Designing a minibinder against a DUF3343 domain-containing protein from Intestinimonas

This site on the Intestinimonas DUF3343 domain-containing protein poses a mixed chemical problem. It presents leucine, tryptophan and proline side chains, which favor burial, along with charged groups that are costly to take out of water unless they find partners.

Target sequence, possibly one domain of the protein: MAPGMRGGGYLLLAFASTHAAMEAQRALSARLPVTVMPTLRQITAACGISLRVEARDQGVLAAALEEGAVPPGDYRLYWVQDGTPRPWPPTIEDQTEEGMRCP

Starting design, a helical minibinder of 74 residues: SSEEESNLSPAMRQIFDFAKGIFEAMLKEKGLKLTHETAEEALERFRRLVRGQVTERRIRQLRRLLNRYVEENQ

Co-folded model of the target and the binder:
Amino acid sequence: MAPGMRGGGYLLLAFASTHAAMEAQRALSARLPVTVMPTLRQITAACGISLRVEARDQGVLAAALEEGAVPPGDYRLYWVQDGTPRPWPPTIEDQTEEGMRCP
Amino acid sequence: SSEEESNLSPAMRQIFDFAKGIFEAMLKEKGLKLTHETAEEALERFRRLVRGQVTERRIRQLRRLLNRYVEENQ
Repeated sequence: MAPGMRGGGYLLLAFASTHAAMEAQRALSARLPVTVMPTLRQITAACGISLRVEARDQGVLAAALEEGAVPPGDYRLYWVQDGTPRPWPPTIEDQTEEGMRCP
Repeated sequence: SSEEESNLSPAMRQIFDFAKGIFEAMLKEKGLKLTHETAEEALERFRRLVRGQVTERRIRQLRRLLNRYVEENQ
């Protein structure tokens, strides 16, 4: 393994519906690179399509989400490290997995 | 950079980076200056985005980080 190579993490948006995923892709792609990918199997979501955002673009993503580019009820956000998703923002307790539902 | 910033947990670094993104976008869009007052406004926008999912301890730490960011970039 080369020195300085890192196991990269990324952000993943999971969606309540295919319509929500497609609208989010359009809105976010105007601001930052997004990659369409299958929703990770560890995530319970109604839609099998997710959007991947690289860690370096998380600041731009945060601004877009705060501005309402994706309606808050349409998505859930995860940090994925080594293929394992965790709900974002990070919590002290692992309290959100069963409570995260696509509305 | 401050010693507090260099010792951030991965979780707090992600939180800080997210909040900085909100801050920078707000300044650019509204033509505002980088000040402690605008940092506090950005913090409140972050709080609304996360809807109480971030502890008050982390919010206090984020406030310190954003204020330091202001001081280092004025």

All structures and changes in binding described here come from computer prediction, with no laboratory measurement. Each mutant is built on the best design so far and compared with it, and replacements always refer to the binder.

1. What does p.Arg45His do in helix 3? Result: Predicted binding is far weaker. In the starting design, binder Arg45 lies against target Glu66 and forms a salt bridge with it, whereas the mutant cannot be placed reliably on the target. Histidine is shorter and mostly uncharged, so it probably cannot sustain that pairing. Arginine stays.

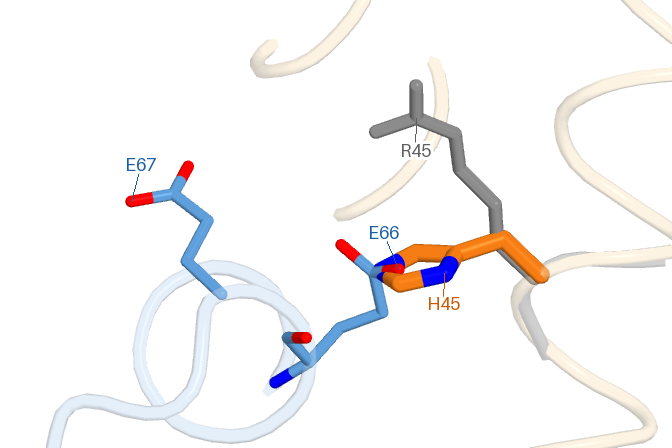
Binder p.Arg45His is overlaid on the earlier pose near target Glu66 and Glu67, with the old side chain gray, the new one orange and target residues blue. In every panel, a dashed line is a polar contact in that particular model; some don't hold up in repeat predictions, and the text doesn't count them.

2. How does p.Phe18Tyr fare in helix 2? Result: The mutant ranks far lower and is set aside. Binder Phe18 nestles among target Leu11, Gln58, Ala62, Leu77 and Trp88, but tyrosine yields no dependable arrangement of the complex. The likely difficulty is its added hydroxyl, which needs both room and a hydrogen-bond partner in a largely nonpolar pocket.

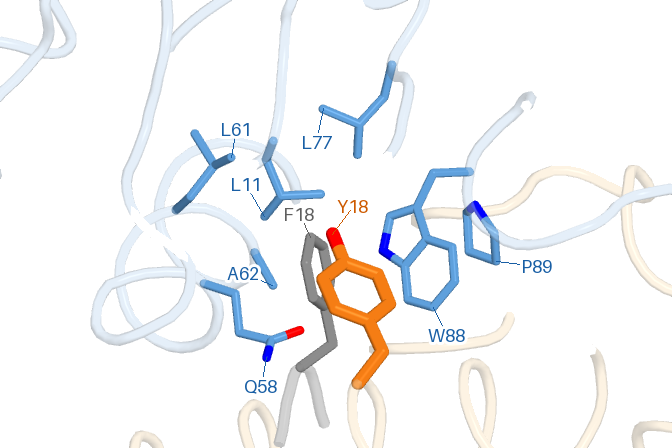
Binder p.Phe18Tyr is shown among target Leu11, Gln58, Ala62, Leu77 and Trp88.

3. What follows from reversing a helix 2 charge with p.Glu29Arg? Result: Predicted binding is far stronger. Binder Glu29 sits close to the like charge of target Glu67, while arginine forms salt bridges with both Glu66 and Glu67. Binder Val50 also gains contact with target Trp88. Turning repulsion into attraction plausibly explains the gain, and this becomes the best design so far.

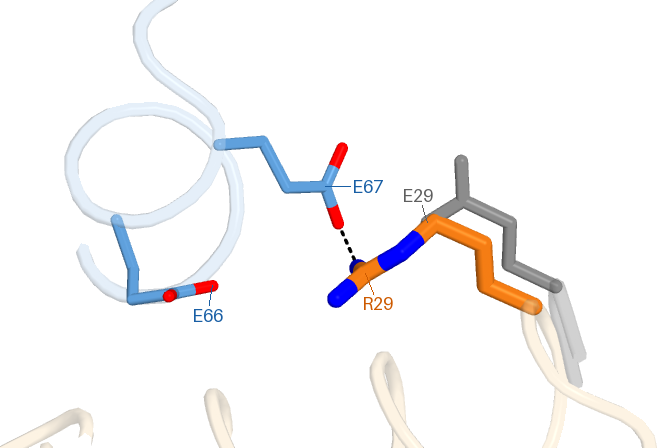
Binder p.Glu29Arg appears beside target Glu66 and Glu67.

4. How does the complex respond to p.Met12Arg in helix 2? Result: The replacement is predicted to destabilize it greatly and is dropped. Binder Met12 only grazes target Asp94; arginine hydrogen-bonds to the target's Glu97 backbone and pairs with Glu98. However, the binder shifts, its Phe18 leaving target Leu77 and its Arg58 losing a hydrogen bond to the backbone of target Pro90. The new polar contacts may come at the expense of the overall fit.

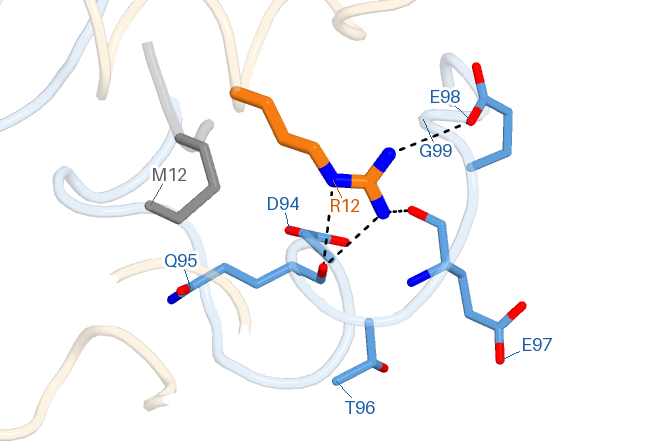
Binder p.Met12Arg is drawn with the target stretch from Asp94 to Gly99.

5. What happens when p.Gly21His adds a side chain to helix 2? Result: This mutant is far inferior by the score, so glycine remains. Binder Gly21 skims target Gly59 and Ala63, while histidine presses against Gln58, Gly59 and Ala62. Other contacts form too, but binder Phe18 loses target Leu11, and binder Arg29 loses its salt bridge to target Glu67. Bulk here seems to disturb how the helix seats.

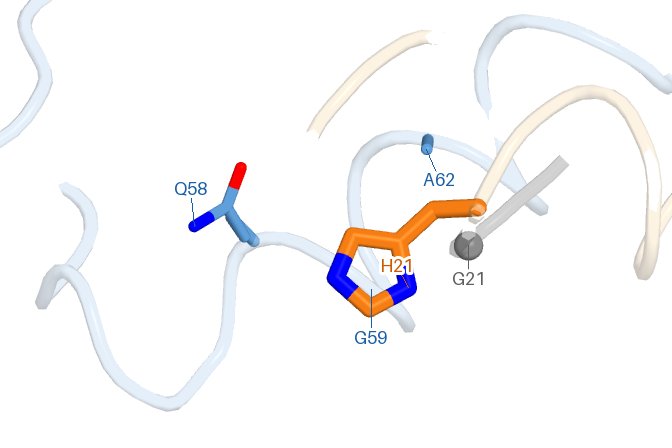
Binder p.Gly21His is shown with target Gln58, Gly59 and Ala62.

6. Does p.Gln61Arg in helix 4 alter the ranking? Result: The ranking is essentially unchanged. Neither glutamine nor arginine keeps a consistent contact with the target, which may be why the added charge matters so little. The best design so far retains glutamine.

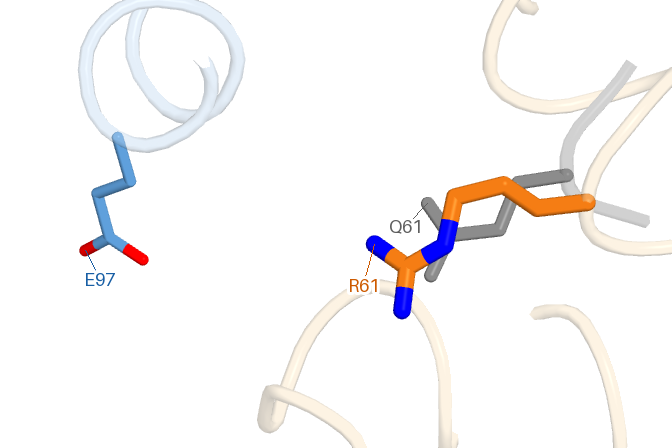
Binder p.Gln61Arg is pictured with target Glu97.

7. What is the joint effect of p.Arg29His + p.Gln53Ile + p.Arg57Lys? Result: Predicted binding is much weaker, and none is kept. Binder His29 gives up the salt bridges to target Glu66 and Glu67, and Lys57 in helix 4 lacks arginine's bridge to target Glu93. In the binder's loop, Ile53 touches target Pro89 as glutamine does. Lost charge pairing is a reasonable explanation, but no single replacement can be blamed.

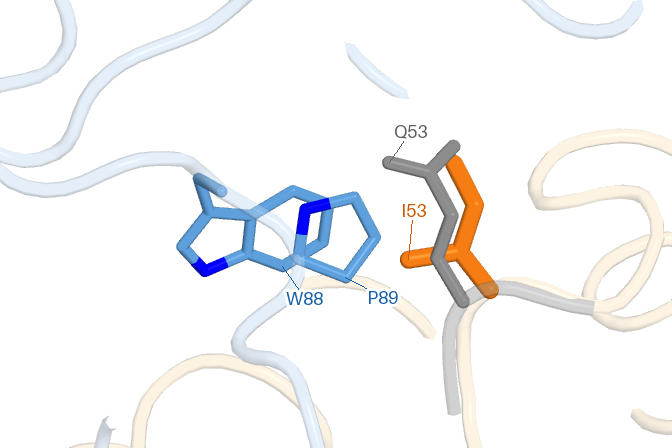
The binder replacement p.Gln53Ile is shown near target Trp88 and Pro89.

8. Where does p.Arg45Ala in helix 3 rank? Result: It ranks far lower and is discarded. Alanine still touches target Glu66 but cannot form a salt bridge, and binder Gln14 loses contact with target Trp79. Together with the histidine mutant, this suggests that binder position 45 needs arginine's reach and positive charge.

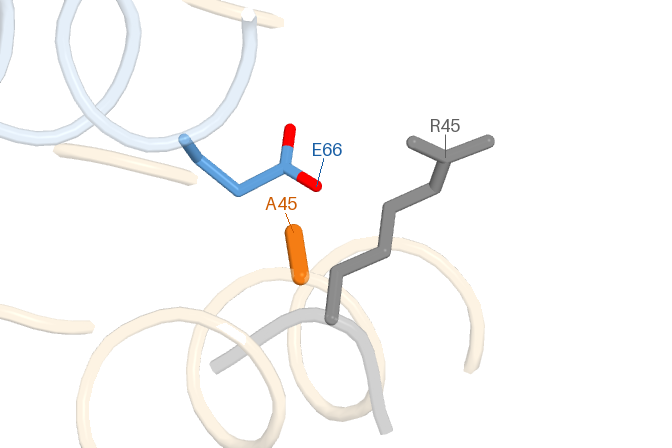
Binder p.Arg45Ala appears with target Glu66.

9. What does p.Gln53Met do in the loop between helices 3 and 4? Result: Predicted binding is weaker, so glutamine stays. Both side chains rest on target Pro89, and that contact does not explain the difference. Binder Val50 does lose target Trp88, as in the mutant containing Ile53, so a nonpolar residue here might subtly alter nearby packing.

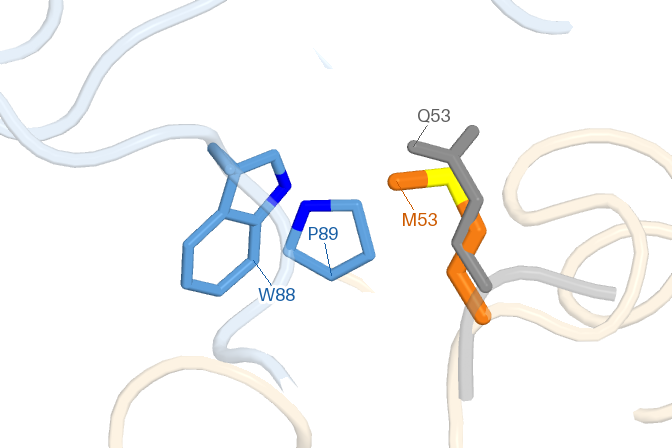
Binder p.Gln53Met is drawn beside target Trp88 and Pro89.

10. How does p.Arg57Pro in helix 4 affect the complex? Result: It is predicted to destabilize the complex and is not retained. The salt bridge to target Glu93 disappears and the binder moves. Despite some new contacts, binder Phe18, Phe46 and Arg58 lose interactions with target Leu11, Trp88 and Pro90, respectively. Proline restricts the backbone and lacks an amide hydrogen, which may matter more than the missing charge.

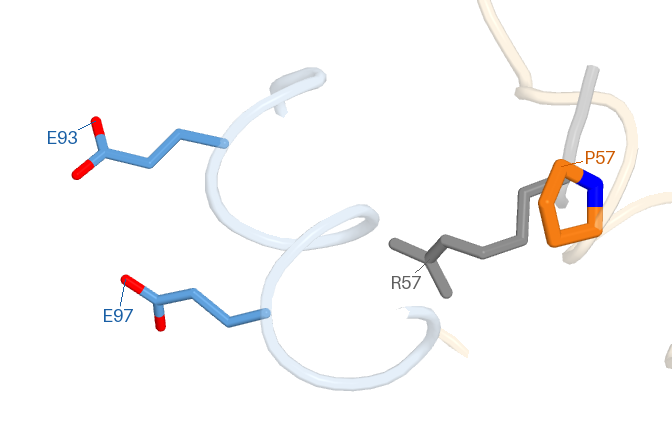
Binder p.Arg57Pro is shown with target Glu93 and Glu97.

11. What comes of p.Ile22Trp in helix 2? Result: By the score, the mutant is far inferior and goes no further. Binder Ile22 fits against target Ala62 and Glu66, but with tryptophan the binder's placement becomes uncertain. The indole ring is probably too large for the space between the binder and target helices.

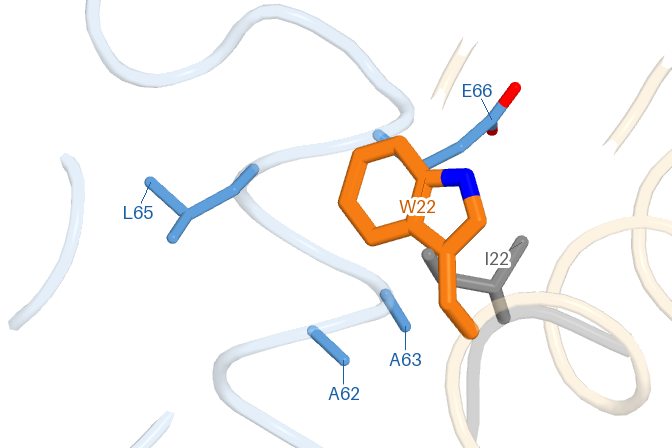
Binder p.Ile22Trp is pictured with target Ala62, Ala63, Leu65 and Glu66.

12. How does p.Phe18Met + p.Glu44Arg + p.Gln61Arg compare? Result: It ranks higher, and all three replacements enter the best design so far. Binder Met18 keeps phenylalanine's contacts except target Leu77, while Arg44 in helix 3 and Arg61 in helix 4, like their predecessors, have no lasting target partner. Binder Gln14 and Asp17 gain hydrogen bonds to target Gln58, although contacts with target Pro90 are lost. Methionine's flexibility or a more positive binder facing an acidic surface could help, but this mutant does not separate them.

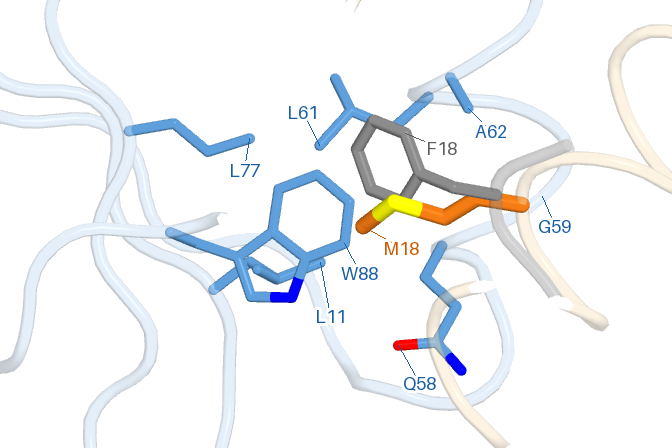
The binder replacement p.Phe18Met is shown among target Leu11, Gln58, Ala62, Leu77 and Trp88.

13. What happens with p.Ala11Ser + p.Ile15Lys + p.Arg57Asp? Result: Predicted binding is about the same, and the set is not adopted. In helix 2, binder Ser11 loses alanine's faint contact with target Pro90, and Lys15, like isoleucine, only brushes the target. Binder Asp57 forfeits the salt bridge that arginine now makes with target Glu98. That bridge appears dispensable, unless the replacements offset one another.

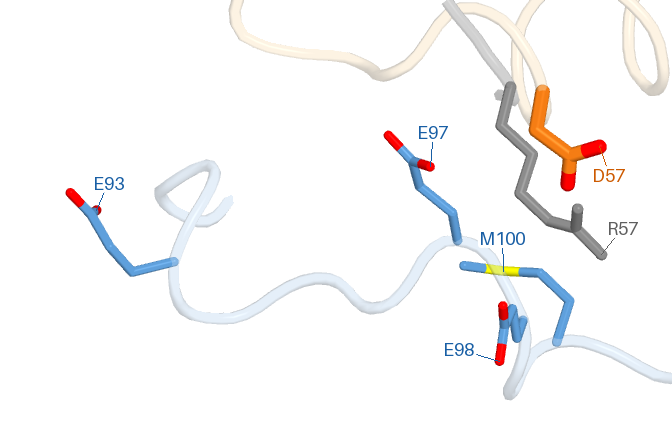
The binder replacement p.Arg57Asp appears with target Glu93, Glu97, Glu98 and Met100.

14. What is the effect of p.Asp17Asn in helix 2? Result: The mutant ranks lower, so aspartate remains. Binder Asp17 hydrogen-bonds to target Gln58, whereas asparagine hardly reaches it, and binder Gln14 loses its bond to the same residue. New contacts with target Pro90 and Trp88 apparently do not compensate. The carboxylate may be the better hydrogen-bond acceptor in this particular arrangement.

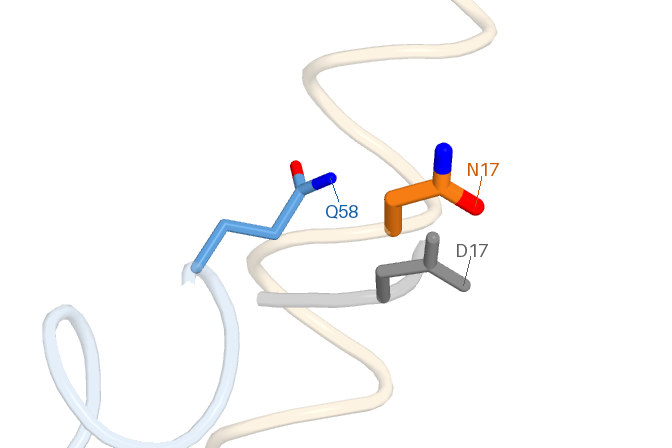
Binder p.Asp17Asn is drawn next to target Gln58.

15. How does p.Ile22Leu fare in helix 2? Result: It is predicted to stabilize the complex and is carried forward. Leucine keeps isoleucine's contact with target Ala62 but not Glu66. Binder Ala11 and Ile15 settle onto target Pro90, and a backbone hydrogen bond links binder Met18 with target Gln58 as the bonds from binder Gln14 and Asp17 disappear. Leucine has the same size but branches farther from the backbone and favors helices, which may improve the seating.

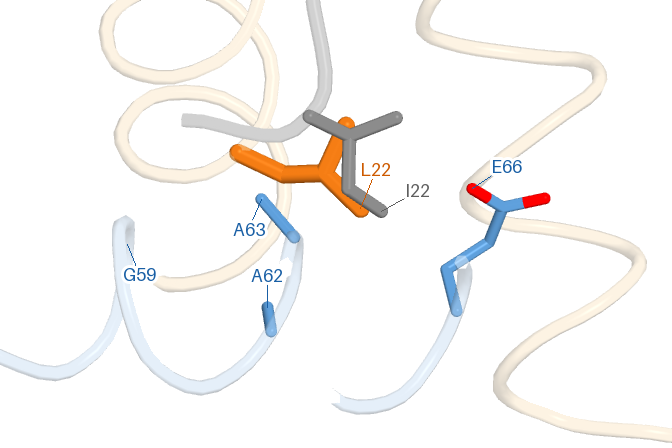
Binder p.Ile22Leu is shown with target Gly59, Ala62, Ala63 and Glu66.

16. What does restoring the aromatic ring with p.Met18Phe do? Result: The two designs are roughly level by the score, and methionine stays. Phenylalanine regains target Leu77 but lacks the backbone hydrogen bond to Gln58, while binder Arg48 and Leu49 lose packing against target Glu66 and Trp88, respectively. The pocket seems to accept either nonpolar residue, so methionine alone is unlikely to explain the gain in mutant 12.

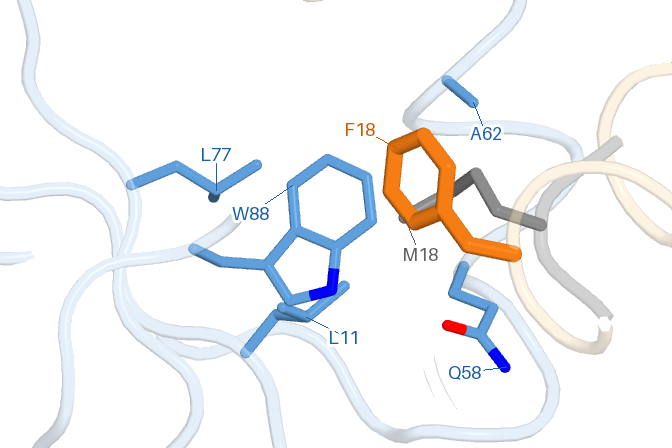
Binder p.Met18Phe appears among target Leu11, Gln58, Ala62, Leu77 and Trp88.

17. What follows from p.Ile15Lys + p.Arg45Thr + p.Arg48Glu? Result: Predicted binding is far weaker, and the set is rejected. Beforehand, binder Ile15 rests on target Pro90, and Arg45 and Arg48 in helix 3 both form salt bridges with target Glu66. The mutant has no trustworthy bound position. Removing both arginines and adding a negative charge near Glu66 is a likely cause, consistent with the other position 45 mutants, though the individual effects are unresolved.

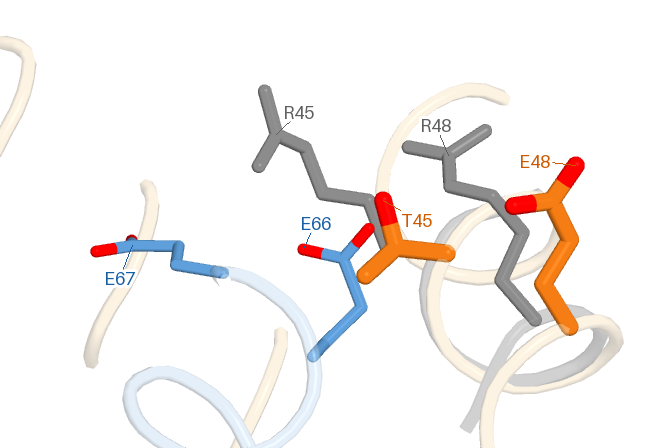
Binder p.Arg45Thr + p.Arg48Glu is overlaid on the earlier pose near target Glu66 and Glu67.

The best design overall is mutant 15, which differs from the start by p.Phe18Met + p.Ile22Leu + p.Glu29Arg + p.Glu44Arg + p.Gln61Arg. It ranks far higher than the starting design, and its interface is predicted with confidence.

Final sequence: SSEEESNLSPAMRQIFDMAKGLFEAMLKRKGLKLTHETAEEALRRFRRLVRGQVTERRIRRLRRLLNRYVEENQ

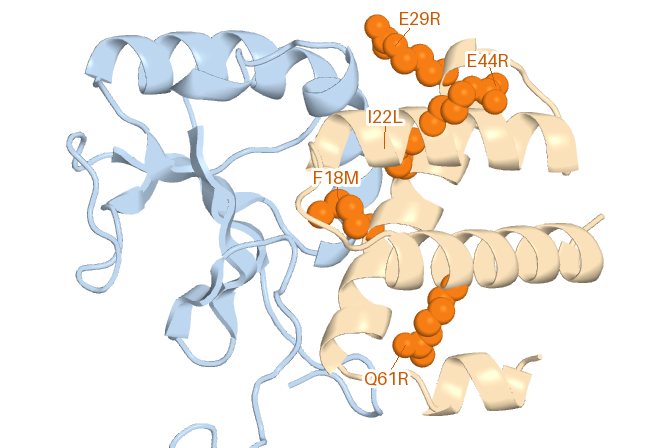
The whole final complex shows the target in pale blue and the binder in pale orange, with side chains that differ from the start as orange spheres.

The predictions favor a binder that offers positive charge to target Glu66 and Glu67. Arginine at binder positions 29 and 45 has the clearest support, and Arg48 adds a modelled salt bridge. They also favor closely fitted nonpolar side chains: methionine or phenylalanine at binder position 18, in the pocket around target Leu11 and Trp88, and leucine at position 22 against target Ala62. Binder Phe46, Leu49, Val50 and Val54 extend the packing over target Trp88 and Pro89, although no mutant tests them.

Among the alternatives tried, the predictions prefer binder Asp17, Gly21 and Gln53. They argue against an acid at binder position 29, a short neutral residue at 45, a hydroxyl on the ring at 18, bulky rings at 21 or 22, arginine at 12 and proline at 57. Extra contacts appear to be worth little when they displace the nonpolar packing or the salt bridges to the target's acidic helix.